Sequence variants of a minibinder against Cu-Zn superoxide dismutase

The target is Cu-Zn superoxide dismutase: MVRDRLRVMEQKINTITGTATFTEKNGKVTFVAKIAGLQPGIHAIHIHEKSDCSASDGSSAGGHWNPTFKKHGKWGIEEHHKGDIGNFTADEKGNGTITLTTDEWSIGGEDATKDILGKGLIVHQGADDFVSQPAGNAGARVACSAIIK

The starting binder is a 92-residue helical protein: QKVEKEADKVLDEFFEILKKNNSAADAHELIDLLKEAFQNPDVTKKDVVKDVKTFKKNQDPNLKIDIPELIKFYDKIEKLRKKREALKKKNQ

In silico complex, binder last:
Amino acid sequence: MVRDRLRVMEQKINTITGTATFTEKNGKVTFVAKIAGLQPGIHAIHIHEKSDCSASDGSSAGGHWNPTFKKHGKWGIEEHHKGDIGNFTADEKGNGTITLTTDEWSIGGEDATKDILGKGLIVHQGADDFVSQPAGNAGARVACSAIIK
Amino acid sequence: QKVEKEADKVLDEFFEILKKNNSAADAHELIDLLKEAFQNPDVTKKDVVKDVKTFKKNQDPNLKIDIPELIKFYDKIEKLRKKREALKKKNQ
């Protein structure tokens, strides 16, 4: 199980907090994120290359995690990044939850194209449109969490 | 391998150029397009130019990008991708 605290980015006044957990069982990883302090509406969430959340704008996490070098897309279609989780909705109080179970990831292991350790989880201000390259036109990075044991 | 290291060097050079006038986050978005082009022949020059123009229009109108310079770096990456594919054929 991997859990980390989300950091507030881009000098926003509100405090974005939450948890993200990854649990591997029977060859699948279940991801659950519970996030508070968001602007109401739809937000994209993606995995980025690095577990480095030190930069205030999230740039230290690097580019999008795409070890199979496919085009950006909607989760579950043929063309998508391994990190193309998708969208979730923050309610009027700024709270949102997203869950995904998949065999496309692993926690450790031999296949580097599946291994989520050492990557960064990024919440975006806007929604993923599922088509624009490279990341669905999702806007600014507003929260970052390291995916580490 | 030598070709992958040359590609990384080309991408690093372009990243530093982009960072002079843009945020590091925006620079990473544009570099992602070239990383894909290095590995994926379906990512064409026309696609990359279109995607950068769309990014400027829809995500960051203040993006400062020289399209001829983007094309120059795409061409370098494409040449390296073809070199890598030729080496793989020779070694199969």
């Amino acid at each position: 199980m991997v859990r980390d605290r989300l950091r507030v980015m881009e000098q926003k006044i509100n405090t974005i907090t939450g948890t993200a957990t990854f649990t591997e069982k029977n060859g699948k990883v279940t991801f659950v994120a519970k996030i508070a302090g968001l602007q109401p509406g739809i937000h994209a969430i993606h995995i980025h290359e690095k577990s480095d959340c030190s930069a205030s704008d999230g740039s230290s996490a690097g580019g999008h995690w795409n070890p199979t070098f496919k085009k950006h897309g909607k989760w579950g279609i043929e063309e998508h990044h391994k990190g193309d989780i998708g969208n979730f909705t923050a309610d009027e109080k700024g709270n949102g939850t997203i869950t995904l179970t998949t065999d496309e990831w692993s926690i450790g292991g031999e296949d580097a194209t599946k291994d989520i350790l050492g990557k960064g989880l990024i919440v975006h201000q806007g929604a993923d449109d599922f088509v624009s390259q490279p990341a669905g036109n999702a806007g600014a990075r507003v929260a970052c969490s390291a995916i580490i044991k | 391998q030598k070709v992958e290291k040359e590609a990384d060097k080309v991408l690093d050079e372009f990243f530093e150029i982009l960072k002079k006038n843009n945020s590091a986050a925006d620079a990473h978005e544009l570099i992602d397009l070239l990383k894909e082009a290095f590995q994926n022949p379906d990512v064409t020059k026309k696609d990359v130019v279109k995607d950068v123009k769309t990014f400027k229009k829809n995500q960051d109108p203040n993006l400062k990008i020289d399209i001829p310079e983007l094309i120059k770096f795409y061409d370098k990456i494409e040449k390296l991708r073809k070199k890598r594919e030729a080496l793989k054929k020779k070694n199969q």

The site is nearly all loop. The binder's second helix lies across target Gly62, Gly63, His64 and Pro134, while its third helix meets target Gln133, Asn137 and Gly139. The structures and the effects of all mutations are computed, not measured.

The first design changes binder Glu29 to Asp and Glu36 to Leu, and the predicted binding outlook is strongly positive. Both sit in the second helix. Asp29 keeps the salt bridge to target Arg141, while Leu36 trades hydrogen bonds with target Asn66 and His81 for packing against Phe69, Lys70 and Lys71. An aromatic ring and lysine methylenes plausibly suit leucine, though neither mutation is tested alone. Both are carried forward.

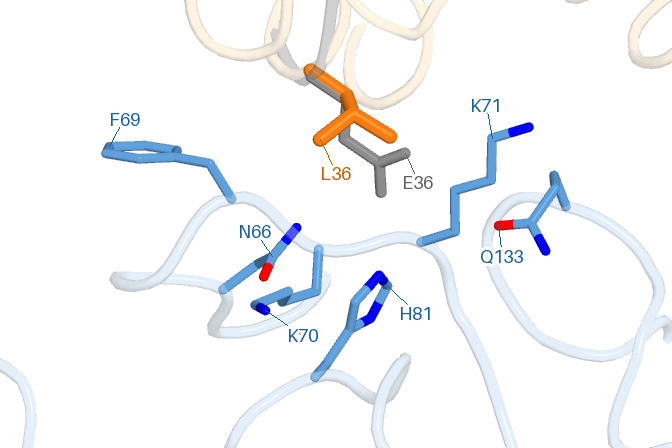
Glu36 to Leu, with the old side chain gray, the new one orange, and target residues including Phe69, Lys70 and Lys71 blue. Throughout, dashed lines are the polar contacts of just the one model drawn; only those that persist from model to model count as bonds in the text.

Engineered into the best design so far, Asp32 to Glu and Leu33 to Met greatly loosen predicted binding. Glu32 loses the hydrogen bond to the target's His64 backbone, Met33 loses contact with target Gln133, and the salt bridge to Arg141 breaks. The longer side chains apparently fit poorly here.

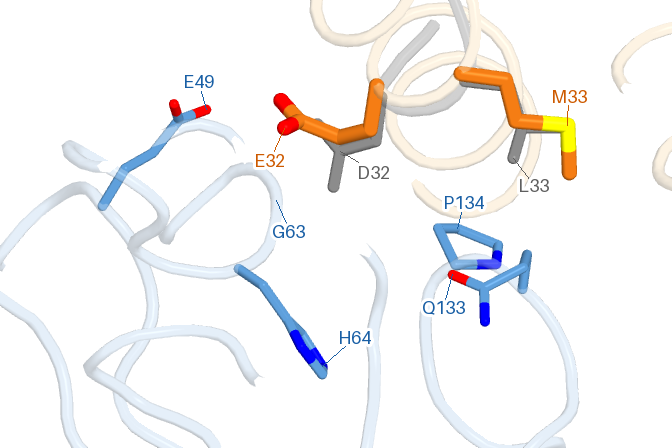
Asp32 to Glu and Leu33 to Met, beside target His64, Gln133 and Pro134.

When you put Asp29 to Glu and Thr54 to Asn into the binder, predicted affinity rises. The restored glutamate hydrogen-bonds to target His64 while still pairing with Arg141. On the third helix, Asn54 hydrogen-bonds to target Ser132, where threonine had no consistent partner. Either could account for the gain, and both are kept.

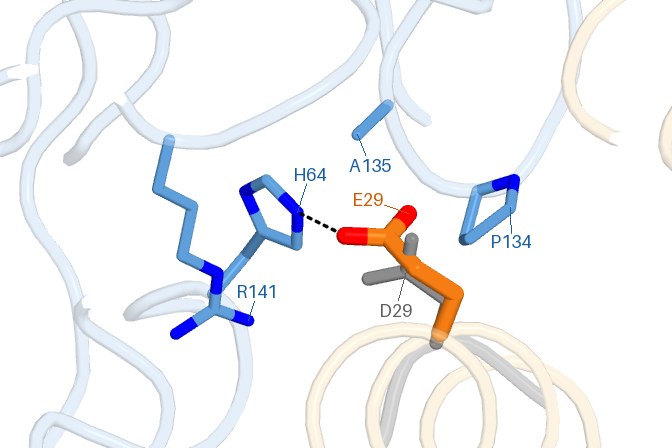
Asp29 to Glu, with target His64, Pro134 and Arg141.

The variant with Leu36 to Asp and Gln59 to Ile, set against the best design so far, is predicted to bind much more weakly. No reliable pose emerges, so we can reason only from the old contacts. Aspartate would put charge where leucine meets target Phe69, and isoleucine cannot reproduce glutamine's side-chain hydrogen bonds to the backbone of target Ala138 and Gly139.

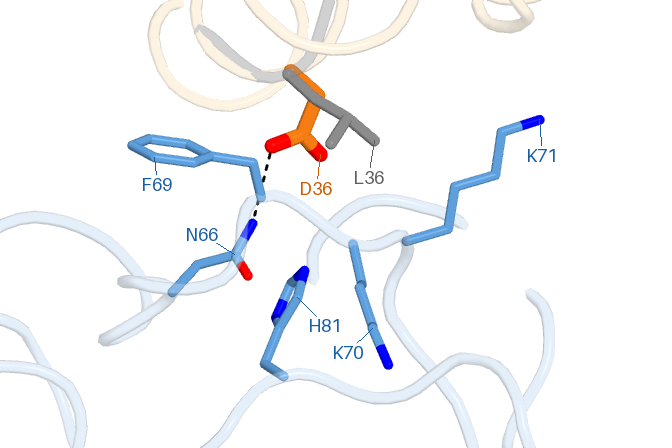
Leu36 to Asp, with target Phe69, Lys70 and Lys71.

If His28 to Gln and Val43 to Asp are introduced, binding is expected to weaken sharply. Gln28 still lies against target Gly62 and Gly63 but loses the hydrogen bond to the Ser59 backbone. Asp43, in a binder loop, gains a salt bridge to target Lys71, which does not rescue the pair.

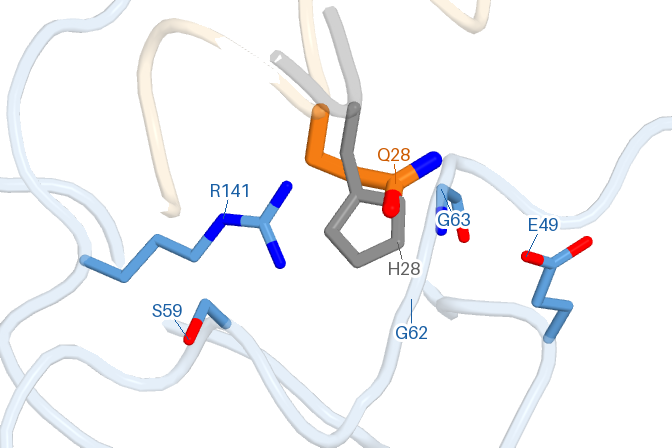
His28 to Gln, near target Ser59, Gly62 and Gly63.

For Asp32 to Tyr with Lys35 to Asn, the computed outlook is strongly negative. Tyrosine finds hydrogen bonds to target Asn66, His81 and the Lys70 backbone, but gives up the one to the His64 backbone. Asn35 forfeits the salt bridge to target Glu49, and binder Asn54 lets go of Ser132. The new contacts seem a poor exchange for the old.

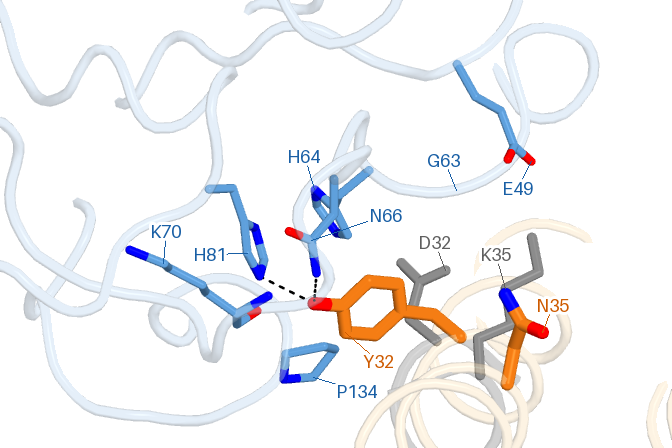
Asp32 to Tyr and Lys35 to Asn, with target Glu49, His64, Asn66 and His81.

Built into the best design so far, Glu29 to Phe and Gln59 to Ala loosen modelled binding. Phe29 still touches target Pro134 but loses the polar links to His64 and Arg141, and Ala59 drops the hydrogen bonds to target Ala138 and Gly139. The binder shifts, perhaps for want of these anchors, and its His28 leaves its usual partners.

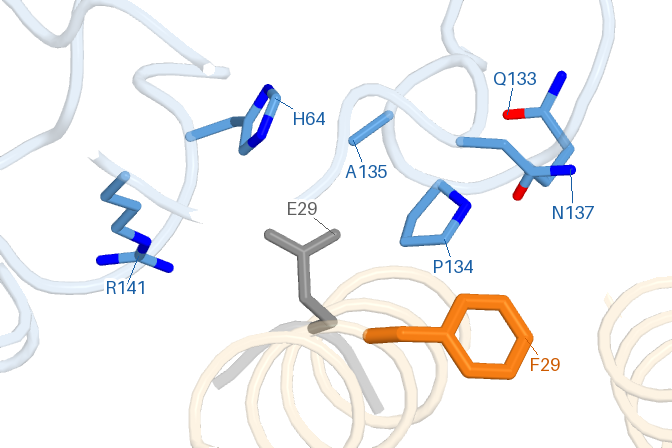
Glu29 to Phe, with target His64, Pro134 and Arg141.

When you combine His28 to Gln with Asp51 to His, predicted affinity falls steeply. Histidine replaces a third-helix aspartate that rested against target Gln133, but the pose is too uncertain to read new contacts. Both designs containing Gln28 fare badly, which casts suspicion on it without isolating it.

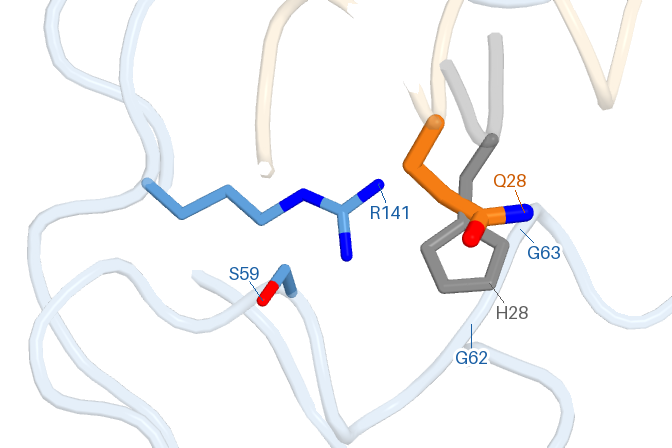
His28 to Gln, with target Ser59, Gly62, Gly63 and Arg141.

The variant with Glu16 to Asp and Lys90 to Ala is predicted to bind about as well as the best design so far. These positions, on the first and fourth helices, have no persistent contact with the target before or after. The mutations are not kept.

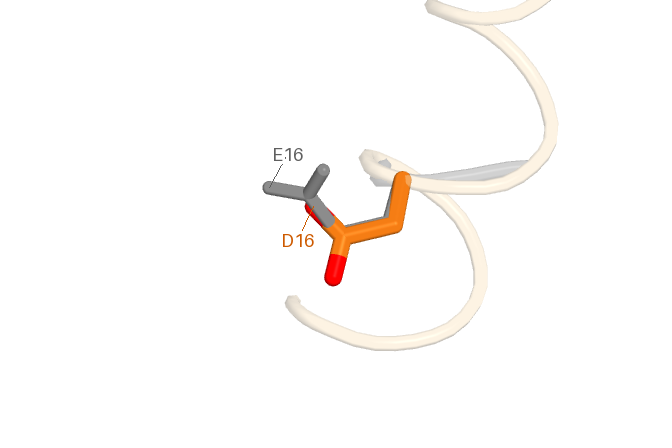
Glu16 to Asp, with no target residue close enough to draw.

If Leu33 to Tyr and Asn54 to Asp are introduced, binding is expected to weaken greatly. Tyr33 keeps target Gln133 but loses Pro134, and binder Asp32 also comes off that proline. Asp54 no longer hydrogen-bonds to target Ser132. Disruption at either spot could be responsible.

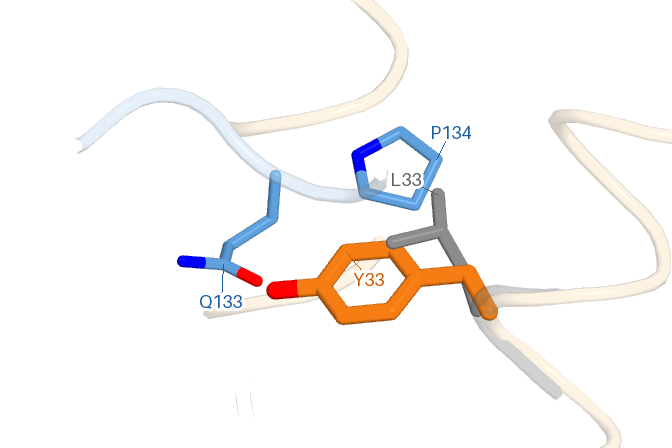
Leu33 to Tyr, beside target Gln133 and Pro134.

With Ala25 to Arg and Leu33 to Tyr, the predicted outlook is strongly negative. This time Tyr33 retains both of leucine's partners, and Arg25 reaches target Gly139. However, binder His28 comes away from target Gly62 and Gly63, and Glu29 loses its hydrogen bond to target His64. The added bulk may unseat the second helix.

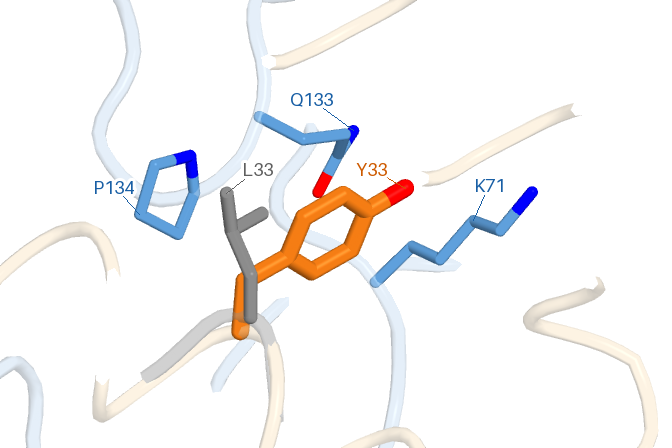
Leu33 to Tyr, with target Lys71, Gln133 and Pro134.

Engineered into the best design so far, Glu29 to Arg and Gln59 to Leu severely loosen predicted binding. The binder cannot be placed with confidence. Arginine would plausibly be repelled by target Arg141, and leucine has no polar group to offer the backbone of target Ala138 and Gly139.

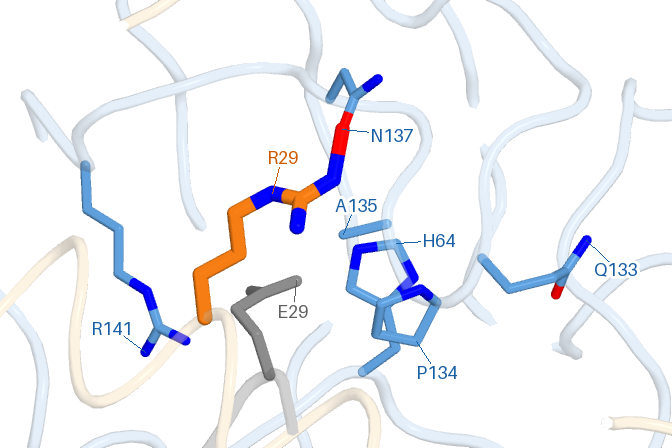
Glu29 to Arg, with target His64, Pro134 and Arg141.

When you put Asp47 to Thr and Gln59 to Tyr into the third helix, computed affinity drops a long way. Asp47 only grazed target Lys71, and threonine finds no lasting partner. Tyr59 stays against target Asn137 and Gly139 but hydrogen-bonds to the backbone of Ala140 instead of Ala138 and Gly139. This loop may prefer glutamine's particular geometry.

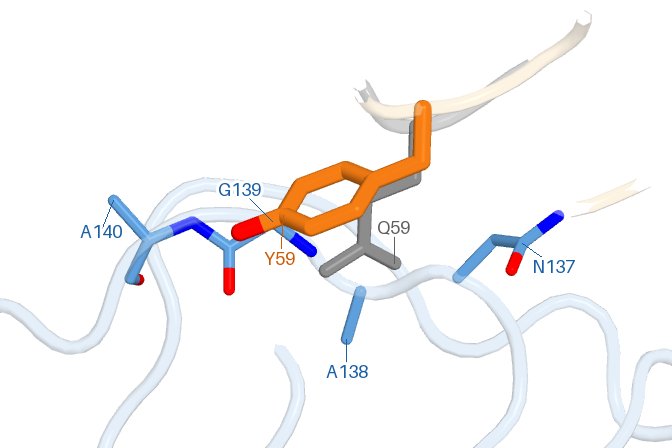
Gln59 to Tyr, beside target Asn137, Ala138, Gly139 and Ala140.

The variant with Asn40 to Arg and Asn58 to His, set against the best design so far, is a stronger predicted binder. Arg40, in a binder loop, keeps the hydrogen bond to the target's Phe69 backbone and adds a salt bridge to Glu79. His58, like the asparagine, only brushes target Asn137, and binder Glu29 loses its salt bridge to Arg141. The new charge pair is a plausible but unisolated cause, and both mutations go forward.

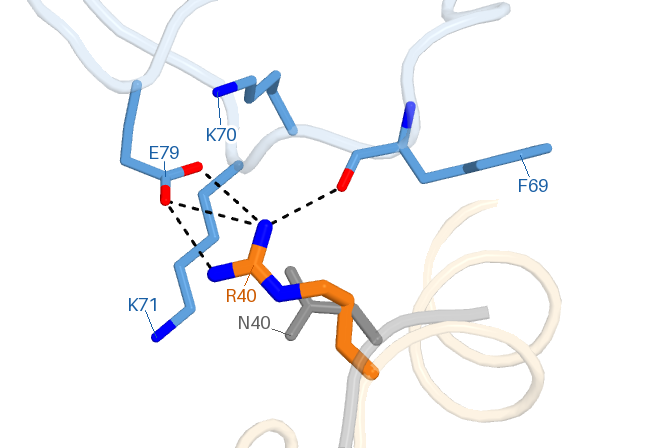
Asn40 to Arg, with target Phe69 and Glu79.

If Ala25 to Glu and Asp32 to Ser are introduced, binding is expected to weaken. Glu25 stays against target Arg141 and adds a hydrogen bond to its backbone. Ser32 keeps target Pro134 but loses Gly63 and the bond to the His64 backbone, perhaps because it is too short.

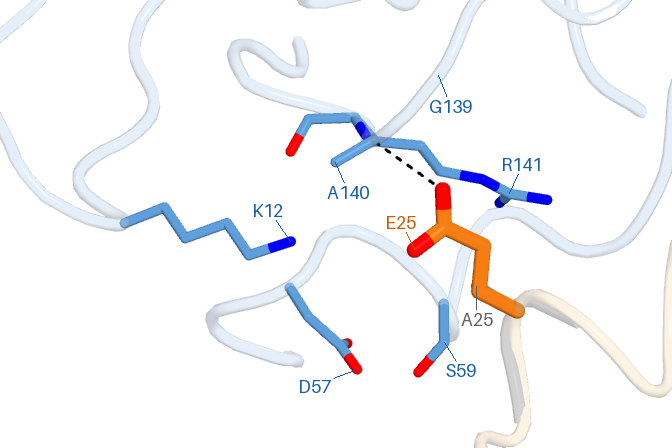
Ala25 to Glu, near target Ser59, Ala140 and Arg141.

For His28 to Tyr with Leu36 to Glu, the predicted outlook is negative. Tyr28 covers target Gly62 and Gly63 but lacks the hydrogen bond to Ser59. Glu36 only skims the surface where leucine sat against target Phe69, Lys70 and Lys71, consistent with a nonpolar preference there.

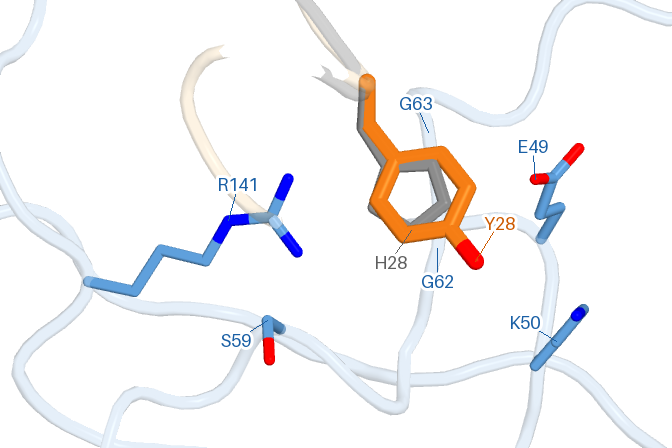
His28 to Tyr, with target Ser59, Gly62 and Gly63.

The best design overall carries Glu36 to Leu, Asn40 to Arg, Thr54 to Asn and Asn58 to His, with position 29 back at glutamate. Its interface is confidently modelled, and it is predicted to bind far better than the start: QKVEKEADKVLDEFFEILKKNNSAADAHELIDLLKLAFQRPDVTKKDVVKDVKNFKKHQDPNLKIDIPELIKFYDKIEKLRKKREALKKKNQ

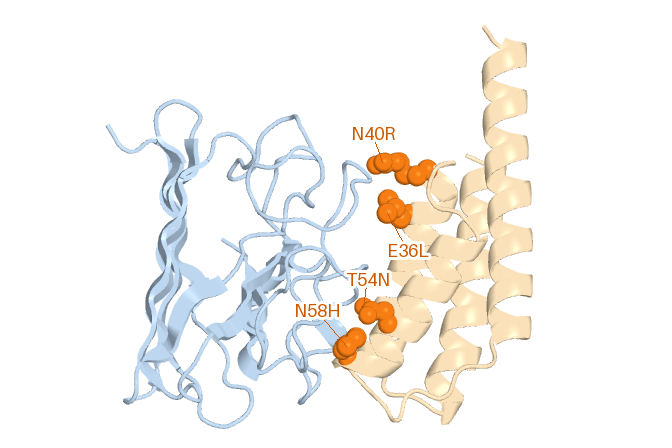
The final complex, with the target pale blue, the binder pale orange, and side chains that differ from the start as orange spheres.

The predictions favor a binder that meets this target's exposed loop backbone with polar side chains of closely matched size. Binder His28 bonds to target Ser59, Asp32 to target His64, and Gln59 to target Ala138 and Gly139. They also favor leucine at binder position 33, against target Gln133 and Pro134, and at 36, against target Phe69, Lys70 and Lys71. Around these, binder Glu29 and Asn54 hydrogen-bond to target His64 and Ser132, while binder Lys35 and Arg40 pair with target Glu49 and Glu79, respectively.

Because the mutations come in pairs, each preference is an inference. With that caution, the predictions argue against replacing binder His28 or Gln59, resizing Asp32, enlarging Leu33, putting an acid at 36, or placing an aromatic or positive side chain at 29. In these designs, new contacts generally fail to make up for a lost hydrogen bond to the target's backbone.